Designing a minibinder against an L,D-transpeptidase domain

A cysteine lying close to a histidine is the signature of this site, on an L,D-TPase catalytic domain-containing protein from Gammaproteobacteria. The binder is a 67-residue minibinder that meets it with two helices. All structures and outcomes here come from a structural model, so treat them as plausible predictions that nobody has measured.

Target sequence: MRFLAATLLMLAVAPASGSGAATRVVLIKHTRTLRLYDGQRLLGTYRVALGSRPKGAKQREGDGRTPEGHYLLDRKNAHSAFHKAIHVSYPNTRDIALARNAGVSPGGDIMIHGQKNGLGWASSITQRMDWTRGCIAVSNADMDRIWAAVPAGTPIDIEP

Starting binder: DDKKALKKILKMLKKKFMKRMQEKERRSFKKDEEEDEEDELEEEIANKEDQMLIKLIMMLEKMLKEA

Folding the sequences together gives this model.
């Protein structure tokens, strides 16, 4: 029934070459929103899907949880099966210590990524499900905006 | 009521789809990249199965909304 929103928001975009880059990223898990900032200026807000057990910080391999805490977006891969990927530096030193004290592997390989290649058309379903193993999934269009705005090394805070 | 049965089926299909996507995610990020050509064919078949599963999920959601 509602479609339409001829959104007037034409992005009067700053240069496409990645200047105007984000200096920090914040994920708010309970609202499923990822926010990109340049200092205190909000550059954009994006809806995410989280791990299949979305409450609580990731503590171990296979627990389906998305990390909470302070990390770096430390590596970018344009050739991911999931429409690009930006690596989150989970586990950090606190995560490693907690997992060691619990006698488990903390896991790893947590990314911000798009949809599986070939399935981007299904974002209306996949973006309404917390379906990942703990990664932070976005639509392919949002992944392209995040990719363009976020340099490797940008800090991310992941909040509950 | 058939609405209850459809809701159960939908929940099961969503869980199945989620498990399949999680496994693709796991393989993608641990497998460092030498793409095996047999893996490409198997991935194409699996992607077609996933497309059919998503279409079924979308159809059932539409049926429940219209009921």

Each trial mutates the template, meaning the best binder so far. Mutations are always in the binder, and the residues it contacts are the target's.

Trial 1. I9E/Q22V/S28A changes helix 1. I9 has no stable contact, S28 rests on target F82, and Q22 hydrogen-bonds to target S52 and the backbone of W131 and T132. The variant scores below the template. A28 still reaches F82 and E9 stays free, but V22 only leans on T132 and R133. Valine cannot make side-chain hydrogen bonds, which makes it the main suspect, though it is not isolated.

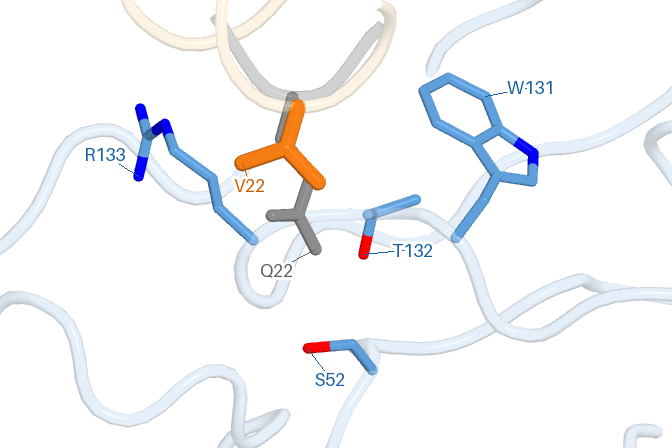
Q22V beside target S52, W131, T132 and R133, with the old side chain gray, the new one orange and target residues blue. Here and below, any dashes link polar atoms that lie close in one sampled model; the text follows the consensus of the predictions, so the two can differ.

Trial 2. Q22S changes that same hydrogen-bonding glutamine alone. The predicted effect is negative. S22 only grazes target W131, T132 and R133. Serine is polar, but probably too short to reach the partners of glutamine's amide.

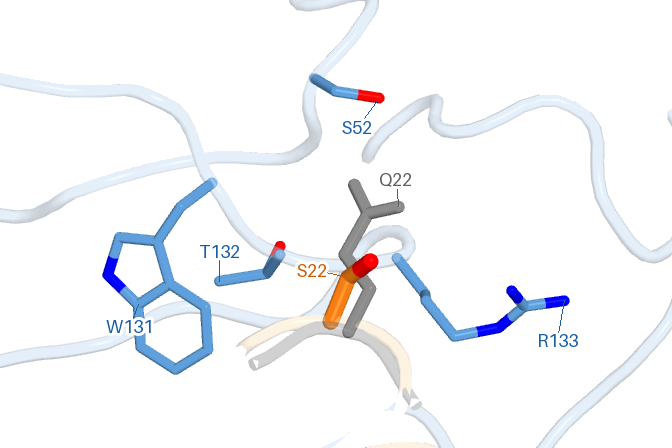
Q22S with target S52, W131, T132 and R133.

Trial 3. D50E lengthens a helix 2 acid that just brushes target L119. It is predicted to be helpful and joins the template. E50 itself touches little more than before, while binder M21 gains target F82 and K116, and binder N47 hydrogen-bonds to the N117 backbone. Glutamate suits a helix better than aspartate, which may matter, but its own contacts do not explain the gain.

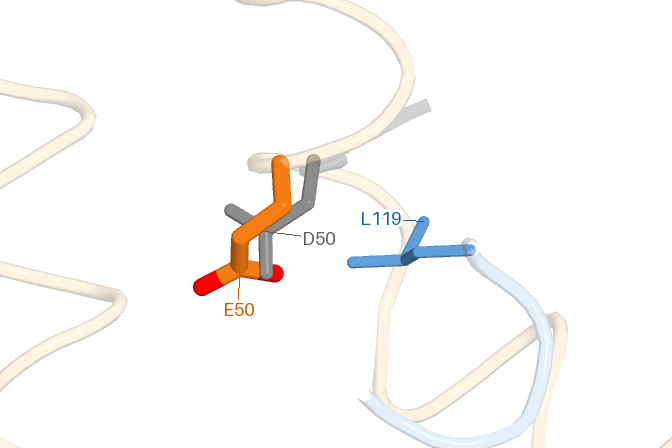
D50E next to target L119.

Trial 4. R26A/S28P/I54L alters both helices. R26 lies against target R133, S28 against F82, and I54 against W121 and A122. This variant is less likely to bind, by the model. A26 nearly loses R133, P28 makes a backbone hydrogen bond with A81, and L54 contacts L119 and W121. Binder F29 loses target F82 and A85, so the neighboring proline may be distorting the end of helix 1.

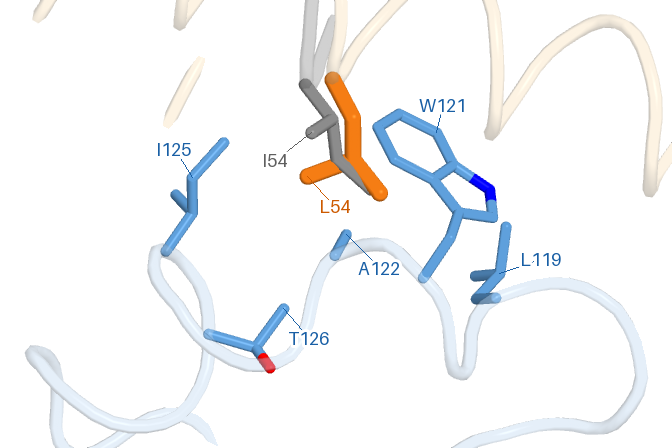
I54L among target L119, W121, A122, I125 and T126.

Trial 5. In E25F/K55S/M58D, the first mutation replaces a glutamate that lies against target C135 and hydrogen-bonds to H113 and the R133 backbone. In helix 2, K55 contacts target W121 and M58 contacts I125. The variant scores far below the template, and the model cannot place it reliably. Phenylalanine cannot keep those hydrogen bonds, and aspartate is a poor partner for isoleucine; either could contribute.

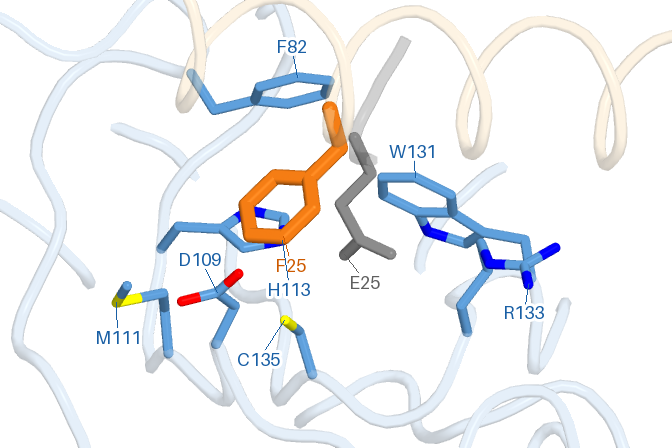
E25F with target F82, D109, M111, H113, W131, R133 and C135.

Trial 6. Q22A/S28P/M58Q touches the glutamine bonded to target S52, the serine by F82 and the methionine on I125. The combination is predicted to destabilize the complex severely, leaving no trustworthy binding mode. Losing the Q22 amide fits trials 1 and 2, while the proline and a more polar position 58 may add to the cost.

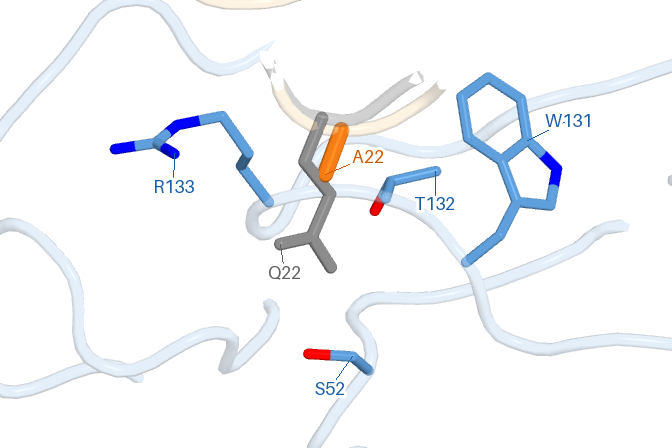
Q22A near target S52, W131, T132 and R133.

Trial 7. K14E/E25K/E61K reverses three charges. Binder K14 rests on target M129, E25 bonds to H113, and binder E61 forms a salt bridge with target R128. The predicted effect is strongly negative, and the binder's position becomes uncertain. Lysine at 25 cannot accept hydrogen bonds as glutamate does, and K61 would face a like charge, but the effects cannot be separated.

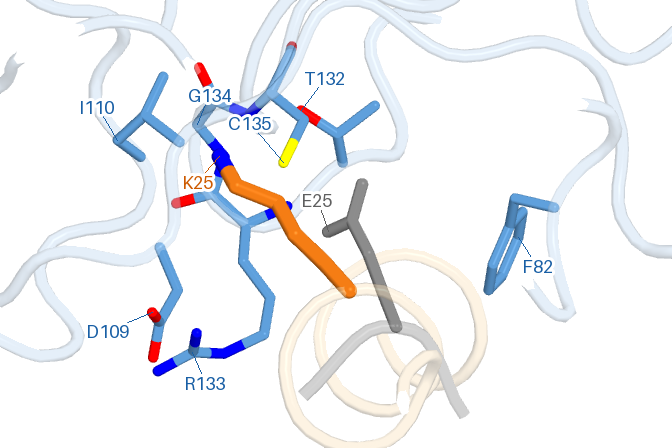
E25K, overlaid on the template's pose, with target F82, D109, I110, T132, R133, G134 and C135.

Trial 8. R26N/N47L/I54L changes the arginine on target R133, the asparagine by N117 and L119, and the isoleucine on W121 and A122. The variant scores above the template and replaces it, with all three mutations joining D50E. N26 hydrogen-bonds to R133, L47 covers G118 and L119, and L54 spans L119 and W121. Salt bridges also form from binder E50 to target K116 and binder K30 to target E61. Better nonpolar cover of L119 and relief of an arginine pairing are both plausible reasons, with neither isolated.

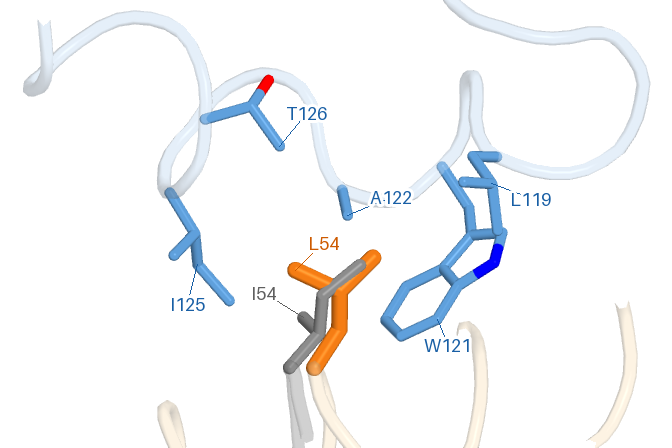
I54L with target L119, W121, A122, I125 and T126.

Trial 9. E25F/N26E/L47Q replaces the glutamate at target H113, the asparagine at R133 and the leucine on G118 and L119. By the model, this binder is much less likely to bind, and its placement is unreliable. An acid should suit R133, so I suspect the bulky F25, shared with trial 5, or the more polar Q47.

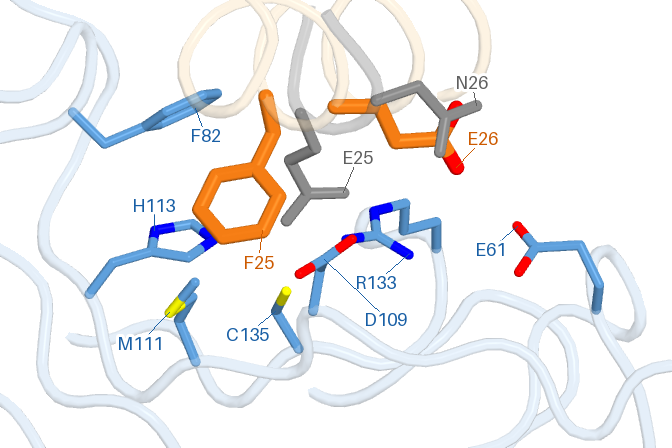
E25F and N26E, overlaid on the template's pose, with target E61, F82, D109, M111, H113, R133 and C135.

Trial 10. In N26R/I57M/E61I, N26 starts out bonded to target R133, I57 skims I125, and binder E61 pairs with R128. The set is predicted to be harmless but brings no gain, so the template stays. R26 lies against R133, M57 skims I125 and M129, and I61 has no lasting contact. Binder K30 also loses target E61. These salt bridges look dispensable, and the restored arginine weakens the case that R26N drove trial 8.

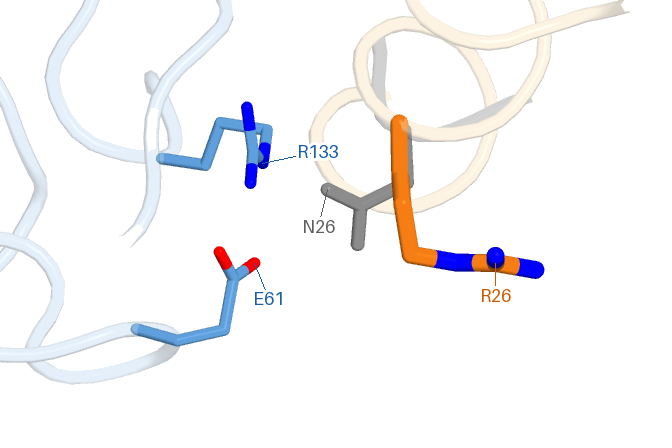
N26R beside target E61 and R133.

Trial 11. E33R flips a charge in the binder's loop, at a residue with no regular target contact. It scores level with the template and is not kept. R33 stays clear of the target too, which probably explains the indifference.

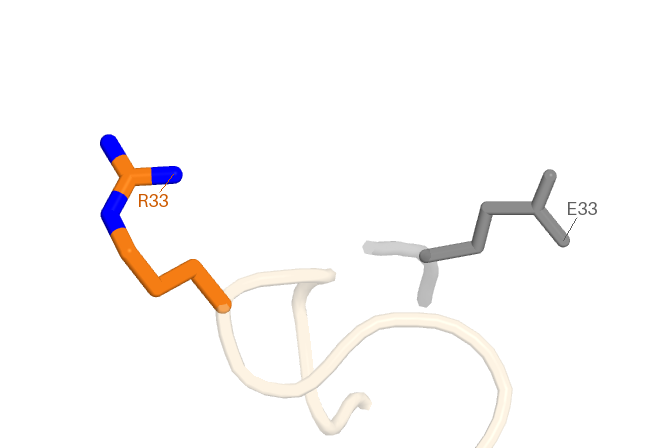
E33R, with the old binder overlaid on the new pose and no target residue near enough to draw.

Trial 12. M18K swaps a helix 1 methionine lying on target M129 and W131. The predicted effect is neutral, and M18 stays. K18 keeps both contacts and hydrogen-bonds to the D130 backbone. Lysine's hydrocarbon stem can apparently stand in for methionine here.

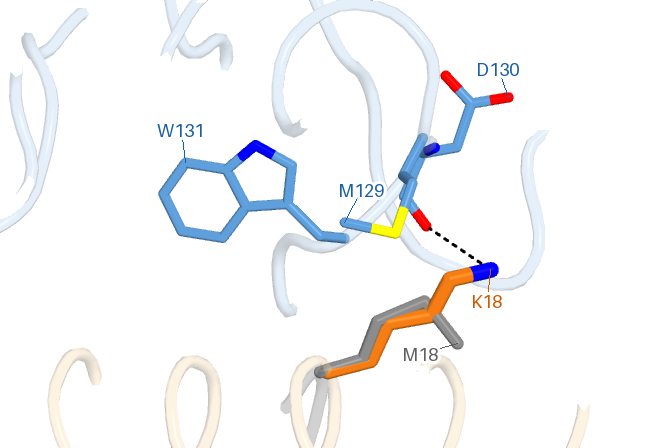
M18K with target M129, D130 and W131.

Trial 13. F17S changes the helix 1 ring that sits against target L119, T126 and M129. It is predicted to be very harmful. S17 makes no lasting contact, binder M21 loses target K116 and L119, and Q22 loses its bond to the W131 backbone. The ring likely both fills a nonpolar patch and holds its neighbors in position.

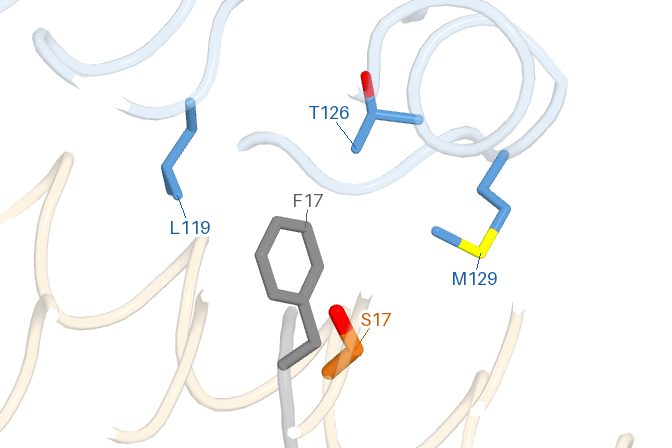
F17S facing target L119, T126 and M129.

Trial 14. L47R/E50G/L54G changes the helix 2 face over target L119, where L47 also meets G118, E50 pairs with K116, and L54 meets W121. The variant falls far below the template in score. R47 and G50 lose contact, G54 hardly reaches W121 and I125, and binder E43 loses target K116. Stripped packing and two helix-weakening glycines probably act together.

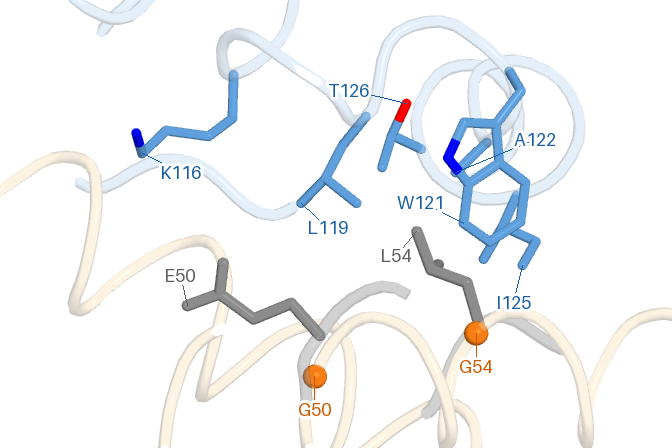
L54G and E50G with target K116, L119, W121, A122, I125 and T126.

Trial 15. Q22Y/E25N/A46Y replaces the hydrogen-bond partners of target S52 and H113, plus an alanine just within reach of K116. The mutations are predicted to destabilize the complex greatly, and no dependable arrangement emerges. Tyrosine may be too bulky at 22, and asparagine lacks glutamate's reach and charge. The part played by Y46 is unknown.

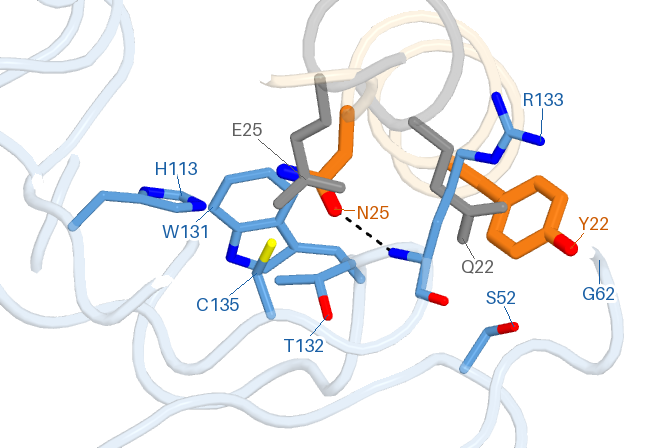
E25N and Q22Y among target S52, G62, H113, W131, T132, R133 and C135.

Trial 16. N26D puts an acid in place of the amide bonded to target R133. The change is predicted to be harmless, with no real benefit, and N26 remains. D26 forms a salt bridge with R133. Together with trial 10, this suggests that charge matters little here.

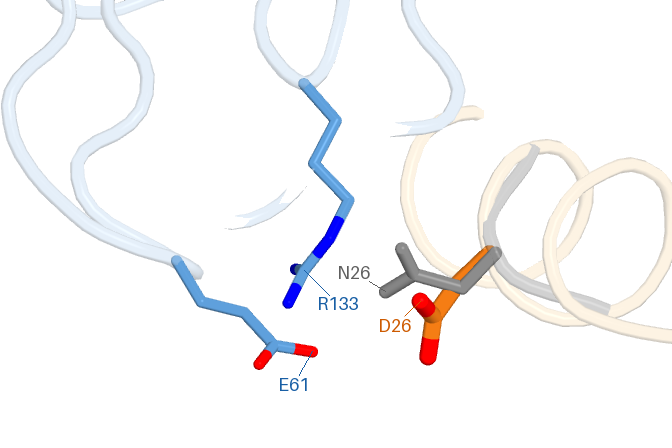
N26D near target E61 and R133.

Trial 17. F17R/S28E/F29Y alters the ring on target L119, T126 and M129, the serine now bonded to the A81 backbone, and the ring nestled among F82, A85, M111, H113 and C135. The model finds binding far less likely and cannot settle on a position. Trial 13 makes the loss of F17 a plausible cause, so we learn little about the tyrosine or glutamate.

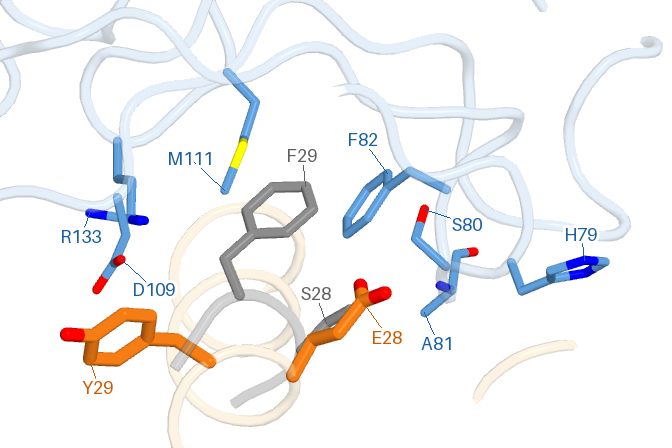
F29Y and S28E, overlaid on the template's pose, with target H79, S80, A81, F82, D109, M111 and R133.

Trial 18. F29I/E43I/Q51L changes the ring by target C135, the glutamate paired with K116, and the glutamine that touches W121 and bonds to the G118 backbone. The predicted effect is sharply negative, with no reliable complex to inspect. Branched isoleucine may fill the pocket less well than a flat ring, but the two helix 2 mutations also remove polar bonding groups.

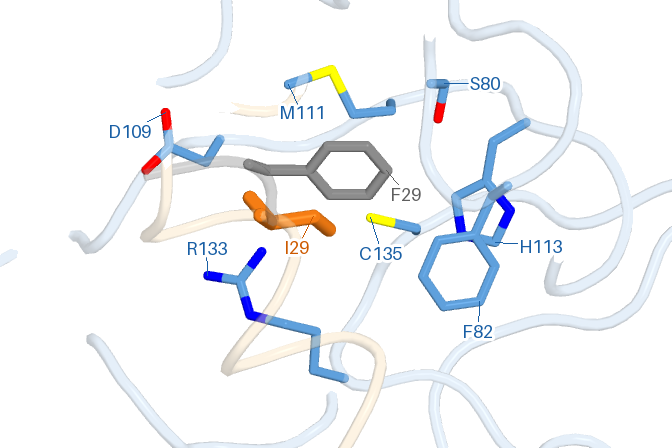
F29I with target S80, F82, D109, M111, H113, R133 and C135.

Trial 19. S28M enlarges the serine that hydrogen-bonds to the backbone of target A81. It scores below the template. M28 reaches S80, F82, M111 and H113, while binder F29 loses F82, H113 and C135. Methionine seems to compete with its neighbor for one pocket.

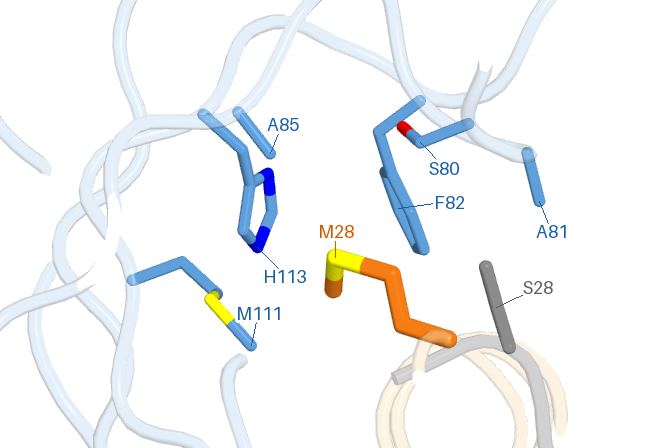
S28M among target S80, A81, F82, A85, M111 and H113.

The best design is the one from trial 8, carrying R26N/N47L/D50E/I54L. It scores above the start, and the model is confident in its interface.

Final binder: DDKKALKKILKMLKKKFMKRMQEKENRSFKKDEEEDEEDELEEEIALKEEQMLLKLIMMLEKMLKEA

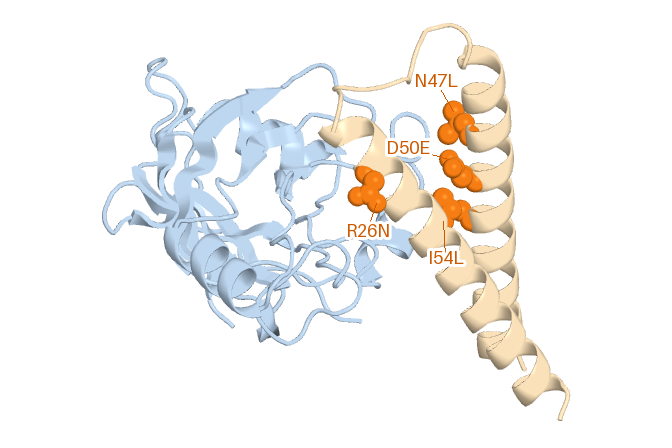
The whole final complex, with the target pale blue, the binder pale orange and side chains that differ from the start as orange spheres.

So what does this target want? On binder helix 1, the predictions favor a large nonpolar ring at 17 against target L119, T126 and M129, and glutamine at 22 to reach S52 and the nearby backbone. Single mutations support both. They also favor glutamate at 25 and phenylalanine at 29 around target H113 and C135, although those were only changed in combinations. Serine at 28 seems to leave that ring the room it needs.

On helix 2, the predictions favor glutamate at 50 near target K116 and, as part of a group, leucines at 47 and 54 over the L119 and W121 surface. Binder positions 18, 26, 33, 57 and 61 tolerate some substitution, and adding a hydrogen bond at 18 or a salt bridge at 26 brings no predicted gain. The model argues against shortening 17 or 22 and putting bulk at 28, and, less directly, against replacing E25 or placing proline or glycine in the contacting helices.